# Nanobody side chains at the surface of a DUF2947 protein

Our target is a DUF2947 domain-containing protein from Ferrimonas.

Target sequence: MNYTDLDAYPFAWVFRRADLAISDEDKAQIRPLARHFAKQVWQREVSDDGAELDRLGNKDWPRRGDVWQDTVRWDDAFDSDEAELPEALSSHLVWNSETIVYICYDPEHILETRYGVFKRCWKAFLFAAEETLVVGRKRKETLWFTDETSVRRGIRP

Starting nanobody, numbered sequentially along the chain: QVQLVETGGGLVQPGGSLRLSCTASGFTFSDYIMNWVRQAPGKGLEWLSSIKQGGVTKLYADSVKGRFTISRDNAKNTLYLQMNSLQPDDTAVYFCAKQDRFGDGDGFDYWGQGTQVTVSS

Structure prediction before any mutation:
């Protein structure tokens, strides 16, 4: 099996917090990758050598400076009452609601969903992890949440 | 040895304020998400608030949002909960809880002994 149950995912508790208002319909579209499949997707989408985000090599595309156009803050948007992904980030991605999104935490922990779900529920995807790389399948636009205040906006090769 | 020690509870009138503290030892405090939970008499645990490692990103349960403020001081290994506009329904034992980085279920692997908060006229 390439996917596991969201209830068994290590950070599943975030999706159960009532203040995040995540619908059952949206939760049904969040699929954790099984460990072996997460490693395959990580190698394809992030690092051929399987390196973690804090140990990426110079051949890994996220380490290339020319990928990243700028850095913006996301902490005020997270603290606000607005549930959806802020316009500064959504306008960068330019994805339709059905675009397949990988929310990449490390080589063994990747969530797959659709962009519509990520856009509505982004706070839950970002809360439990220290760093998060967001990629769209067959898309070049990307976001790297590097810490609690900064997100890099980029175009991967 | 992981230790979490809550202080700052007490008796307060409705509308009053209290500030709880939780001093942590036995682990690298700044590496973990921290939580406040409470247990009212005869009730189960209720999650109240979470704060990420850097102290910037926070979550609140609807029942306390706007009245309670979570914060942390990583240099002092201390977690705080500022509680304003307290009501009788806030009467409970309050615990700080360490989030398990890779745990099951709700993911709290350690919590303290708790501190009693009583809101009564």
């Amino acid at each position: 099996m390439n996917y596991t149950d969201l209830d068994a995912y290590p950070f599943a508790w975030v999706f159960r917090r009532a203040d995040l208002a995540i619908s059952d319909e949206d939760k049904a579209q969040i699929r954790p990758l099984a460990r072996h499949f997460a490693k395959q997707v990580w190698q394809r989408e992030v690092s051929d050598d399987g390196a973690e985000l804090d140990r990426l090599g110079n051949k890994d595309w996220p380490r290339r400076g020319d990928v990243w156009q700028d850095t913006v803050r996301w902490d005020d948007a997270f603290d606000s009452d607005e549930a959806e992904l802020p316009e500064a980030l959504s306008s960068h991605l330019v994805w339709n609601s059905e675009t397949i999104v990988y929310i990449c935490y490390d080589p063994e922990h990747i969530l797959e969903t659709r962009y519509g779900v990520f856009k509505r529920c982004w706070k839950a995807f970002l809360f439990a992890a220290e760093e998060t790389l967001v990629v769209g399948r067959k898309r070049k636009e990307t976001l790297w949440f590097t810490d609690e205040t900064s997100v890099r906006r980029g175009i991967r090769p | 040895q992981v230790q979490l020690v809550e202080t700052g509870g007490g008796l307060v009138q409705p509308g009053g304020s209290l500030r709880l503290s939780c001093t942590a030892s036995g682990f690298t405090f700044s590496d973990y998400i921290m939580n406040w939970v409470r247990q009212a008499p005869g009730k189960g645990l209720e999650w109240l608030s979470s704060i990420k490692q850097g102290g910037v990103t926070k979550l609140y349960a609807d029942s306390v949002k706007g009245r309670f403020t979570i914060s942390r001081d990583n240099a002092k290994n201390t977690l705080y909960l500022q509680m304003n506009s307290l009501q009788p329904d806030d009467t409970a034992v309050y615990f700080c809880a360490k989030q398990d980085r890779f745990g099951d279920g709700d993911g709290f692997d350690y919590w303290g002994q708790g501190t009693q908060v009583t809101v009564s006229s």

Every structure and outcome here is a computed prediction, untested by experiment.

## CDR2 and its neighbours

We begin with Q53→Y in the binder's CDR2, where the glutamine only grazes target E130 and E148. The replacement is expected to hurt. The tyrosine rests against E130 and hydrogen-bonds to the target backbone at A128, so the contacts don't explain the setback. The starting nanobody remains our parent, the best design so far and the one we build on.

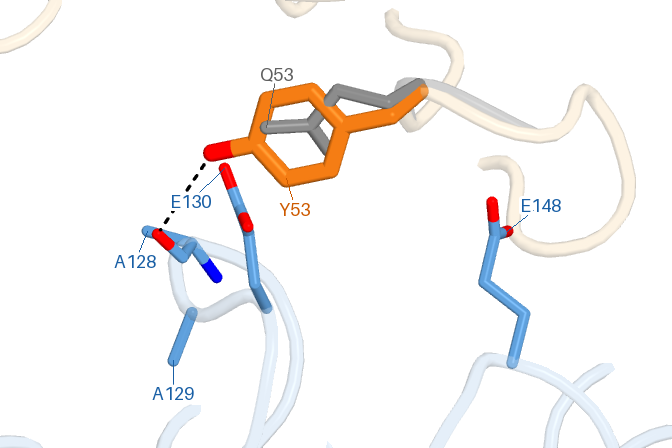
Q53→Y near target A128, E130 and E148, with the old side chain gray, the new one orange and target residues blue. These views use one predicted model apiece and draw its polar contacts as dashes; the description keeps to bonds found in a majority of the models.

Now take S50→R. This small CDR2 serine sits against target F127. By the model, the design is far less likely to bind. It has no reliable pose to inspect, but a long, charged arginine plausibly fits poorly beside that aromatic ring.

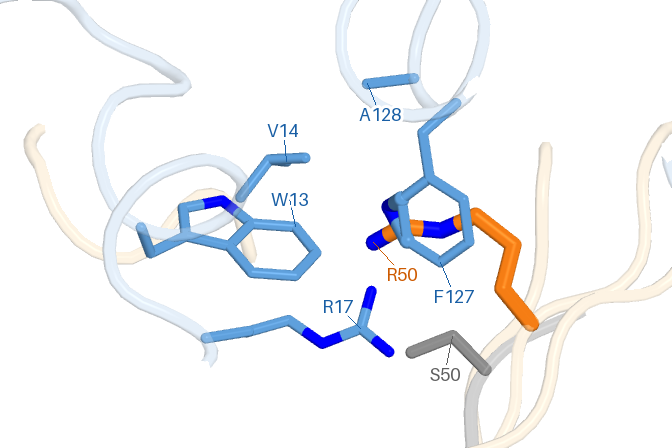
S50→R among target W13, R17 and F127.

Next we pair V56→N with F108→Q. The CDR2 valine lies against target D75, E148 and T149, its backbone hydrogen-bonding to E148, while the CDR3 phenylalanine just brushes target R17. The modelled interaction gets much weaker, and the binder cannot be placed with confidence. Losing the valine's nonpolar packing may matter, though this design cannot separate the replacements.

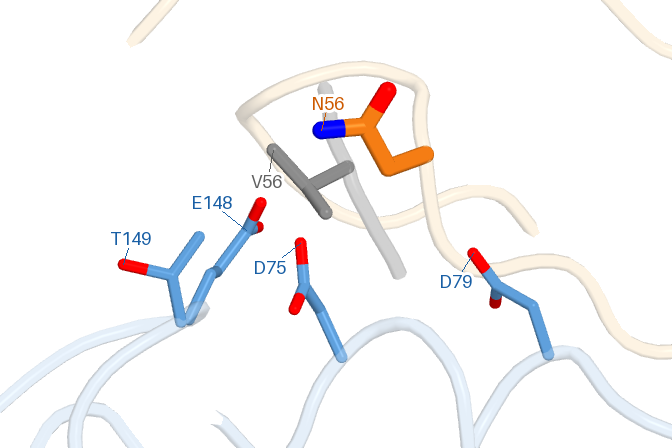
V56→N beside target D75, E148 and T149.

Back at the serine touching target F127, what about S50→Y? This is expected to hurt badly, again with no trustworthy pose. Since an aromatic ring fares as poorly as a charge, the likely problem is lack of room.

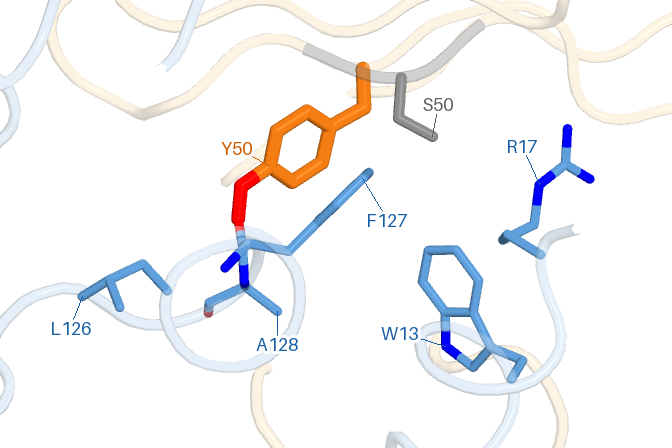
S50→Y with target W13, R17, F127 and A128.

## The hydrophobic patch around target F127

In CDR1, I33→L changes a residue nestled against target W13, F127 and A128. The modelled interaction becomes far weaker. Leucine keeps only a glancing contact with F127, and binder Y60 loses its backbone hydrogen bond to target D19. These side chains are isomers, so the trouble probably lies in where leucine branches.

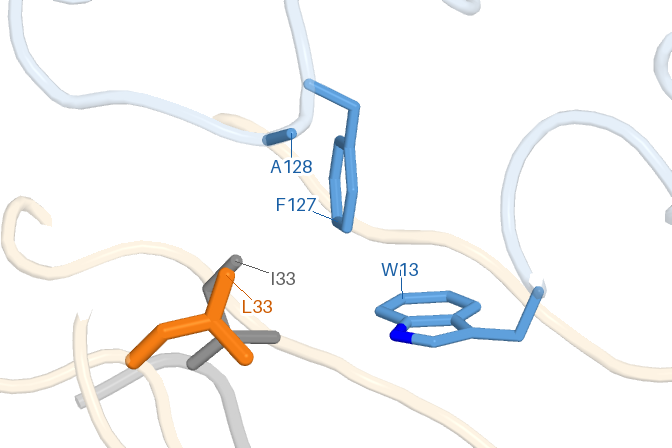
I33→L facing target W13, F127 and A128.

Consider I51→M together with T57→F, both in CDR2. The isoleucine hardly reaches target F127. The threonine touches target F78 and F127 and hydrogen-bonds to target E148 through both backbone and side chain. By the model, this design is about as likely to bind as the parent, which we keep.

The methionine makes no lasting contact. The phenylalanine adds target W74 and D75 but gives up the side-chain bond to E148. Nearby, binder L59 trades target F78 for R17 and D19, and binder D31 comes close to the like charge of target E130. Gains and losses may simply cancel.

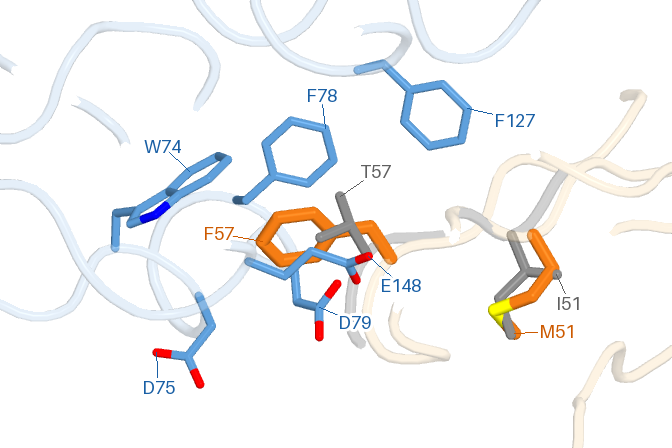
T57→F and I51→M with target W74, D75, F78, F127 and E148.

## CDR3 alongside CDR2

G105→R changes a CDR3 glycine whose backbone hydrogen-bonds to target R16. The modelled interaction is essentially unchanged, and the parent stays. Arginine makes the same bond, presumably because it needs only the main chain.

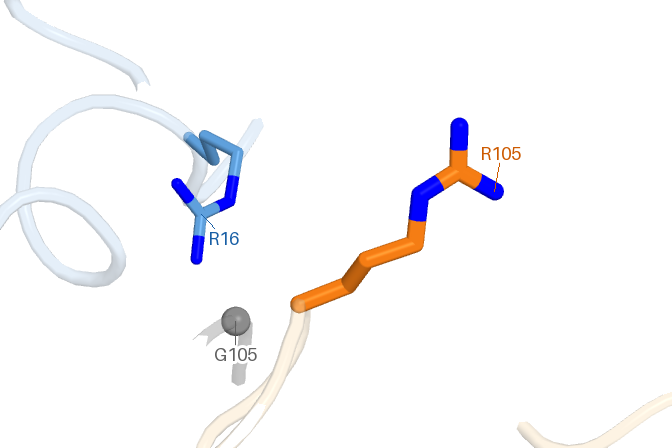
G105→R next to target R16.

Now we combine G54→K in CDR2 with R101→I in CDR3. The glycine's backbone hydrogen-bonds to target E148, and the arginine skims target F11 and E130. The pair is expected to hurt severely, and no dependable pose emerges. Lysine might crowd the loop despite the acidic residues nearby, but either replacement could be responsible.

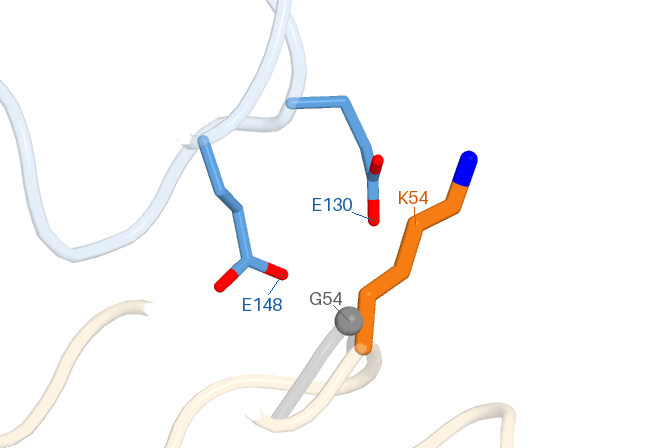
G54→K near target E130 and E148.

Our next design carries L59→I and G105→P. The CDR2 leucine rests on target L20, F78 and F127, and the glycine has that backbone bond to target R16. The modelled interaction gets stronger, and this becomes the parent.

Isoleucine keeps the leucine's partners and adds target R17 and D19. In the binder's framework, K65 gains a salt bridge to D19, while W47 loses touch with that aspartate. Proline drops the R16 bond and only grazes target W13. A better fit near D19 or a stiffer CDR3 could explain the gain, so neither replacement gets sole credit.

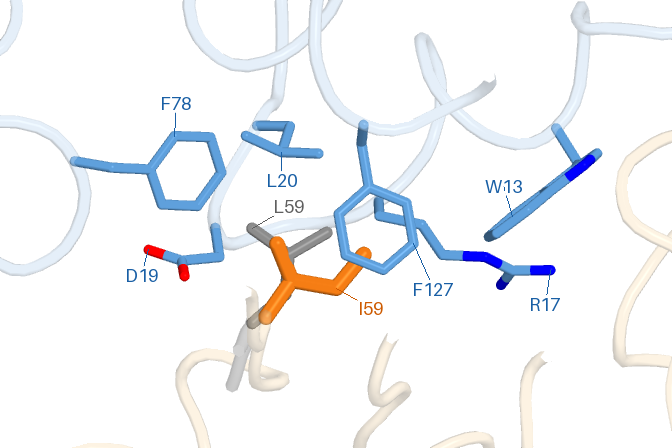
L59→I among target R17, D19, L20, F78 and F127.

In this parent, binder R101 forms a salt bridge with target D106. What happens with R101→K? It is expected to make little difference, so we keep arginine. Lysine loses the bridge and lightly brushes target F11, W13 and A128 through E130, which suggests the bridge contributes little.

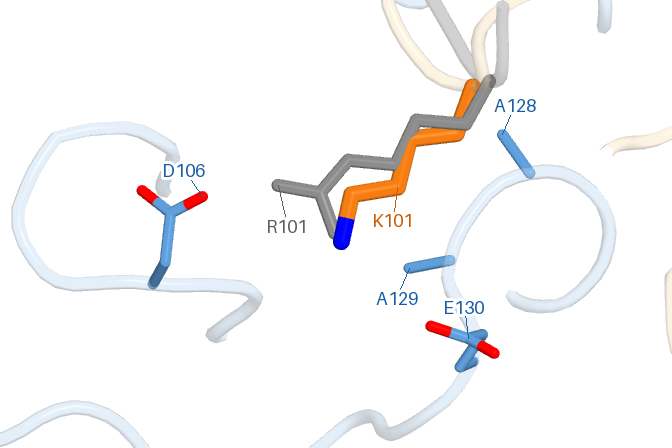
R101→K with target D106, A128, A129 and E130.

Here we pair the reversal I59→L with F102→Y. The isoleucine touches target R17, D19, L20, F78 and F127, and the CDR3 phenylalanine lies against target P10, F11 and H109. This design is less likely to bind, by the model, and we set it aside.

Leucine holds only F78 and F127, and binder Y60 and K65 lose their bonds to D19. Tyrosine leaves P10 and hydrogen-bonds to target D106. The losses around D19 point toward position 59, although the tyrosine may contribute.

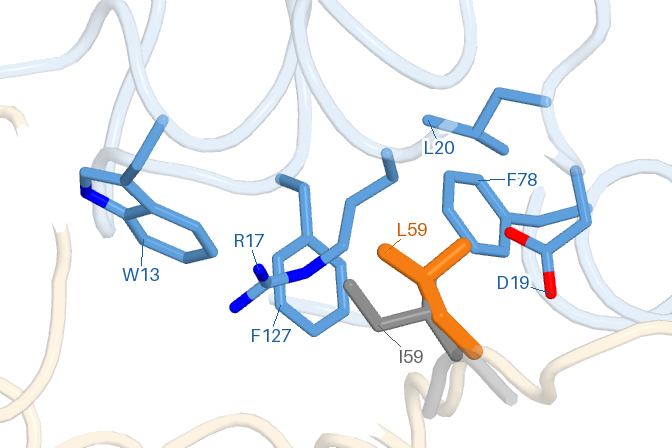
I59→L with target R17, D19, L20, F78 and F127.

## The loop around target E148

We return to the binder threonine that touches target F78 and F127 and hydrogen-bonds to E148, this time with T57→L. The replacement is expected to help, and we carry it forward.

Leucine keeps the backbone bond and extends its packing to target W74, D75 and E148. The hydroxyl's bond goes, as does binder K52's bond to the target backbone at L126. Added nonpolar contact probably outweighs those losses. Phenylalanine reaches the same residues without a gain, so leucine's shape may fit better, though that earlier design also carries I51→M and has a different parent.

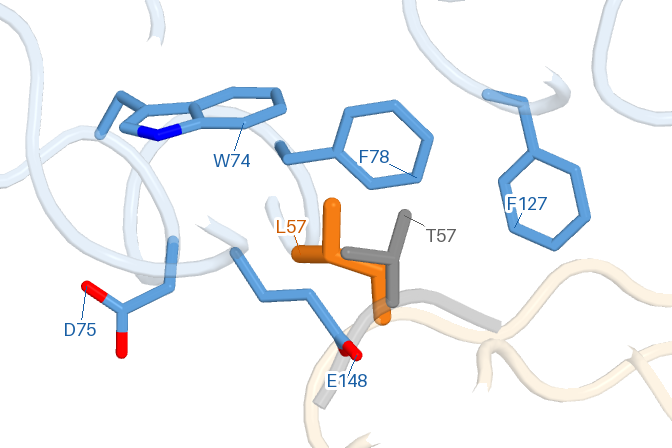
T57→L against target W74, D75, F78, F127 and E148.

Now G54→A, at the glycine whose backbone bonds to target E148. By the model, the design is more likely to bind, and it becomes the parent. Alanine preserves the bond and also packs against E148, so its methyl group probably fills a small gap.

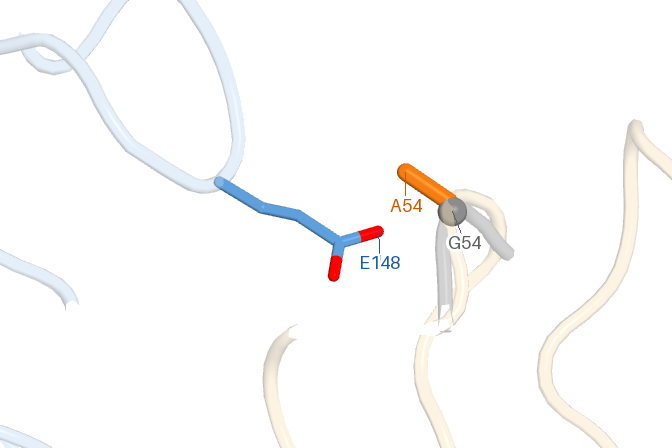
G54→A beside target E148.

## Nonpolar side chains across the CDRs

F102→Q removes the CDR3 ring lying against target P10, F11 and H109. The modelled interaction holds about level, and the parent stands. Glutamine finds no steady partner, so the ring's contacts appear dispensable.

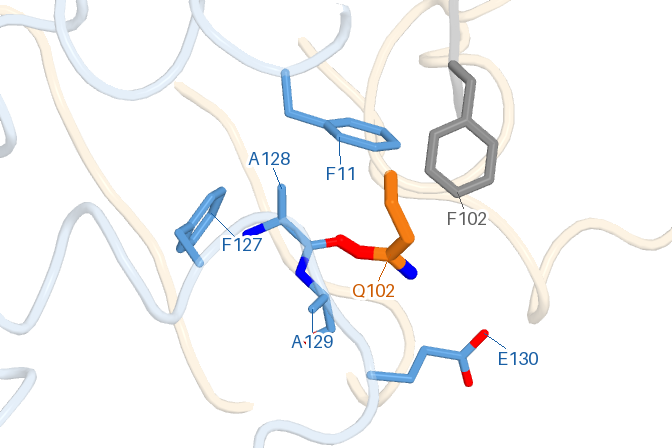
F102→Q near target F11, F127 and E130, with the old binder laid onto the new pose.

Take I33→M with F108→Q. The isoleucine sits on target W13, F127 and A128, while the phenylalanine scarcely meets target R17. The pair is expected neither to help nor to hurt, and we leave it behind.

Methionine retains W13 and F127, perhaps because its unbranched chain adapts where leucine cannot. Glutamine has no persistent contact. Its tolerance here hints that V56→N is the costly half of the earlier pair.

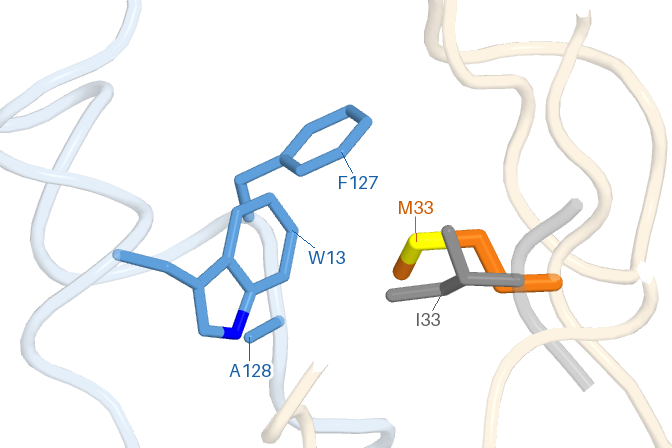
I33→M facing target W13, F127 and A128.

With V56→I, we enlarge the valine that touches target D75, E148 and T149. The design is about as likely to bind as the parent, by the model, so valine stays. Isoleucine has the same partners and the same backbone bond to E148, and its extra carbon apparently adds nothing.

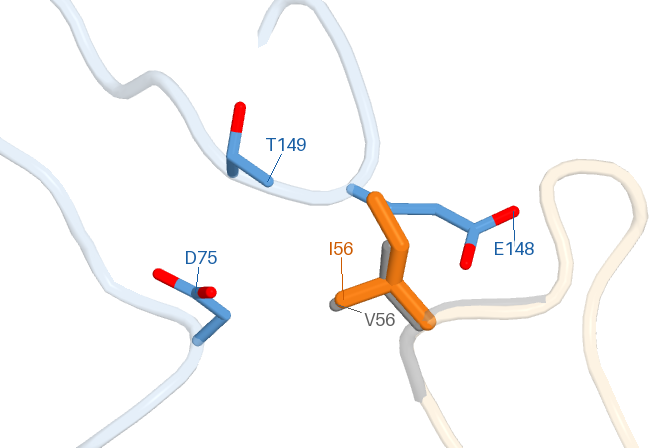
V56→I beside target D75, E148 and T149.

## The interface as a whole

The best design overall carries G54→A, T57→L, L59→I and G105→P. Its interface is confidently predicted, and by the model it is far more likely to bind than the starting nanobody.

Final sequence: QVQLVETGGGLVQPGGSLRLSCTASGFTFSDYIMNWVRQAPGKGLEWLSSIKQAGVLKIYADSVKGRFTISRDNAKNTLYLQMNSLQPDDTAVYFCAKQDRFGDPDGFDYWGQGTQVTVSS

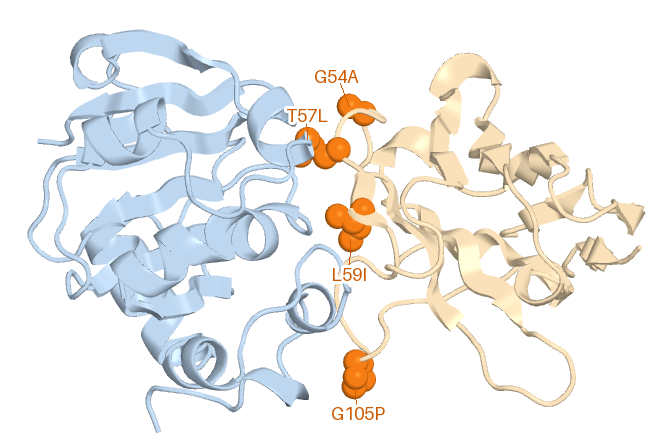
The final complex, with the target pale blue, the binder pale orange and side chains that differ from the start as orange spheres.

So what does this target want? The predictions favor an interface carried by CDR2. The binder's backbone at 53, 54, 56 and 57 hydrogen-bonds to target E148, while binder K52 bonds to the target backbone at F127 and A129. Around these anchors, the favored side chains are aliphatic: alanine at 54, valine or isoleucine at 56, and leucine at 57. Isoleucine at 59, favored in company with proline at 105, links the target's F78 and F127 to D19, which binder Y60 and K65 also hold.

The predictions also favor keeping the small serine at binder position 50 and isoleucine at 33, where methionine seems tolerable. They argue against bulk at 50, leucine at 33 and tyrosine at 53, and less certainly against asparagine at 56 and lysine at 54, each seen only in a pair. CDR3 appears more forgiving, so the place to match shape most carefully is the target surface around F127, E148 and D19.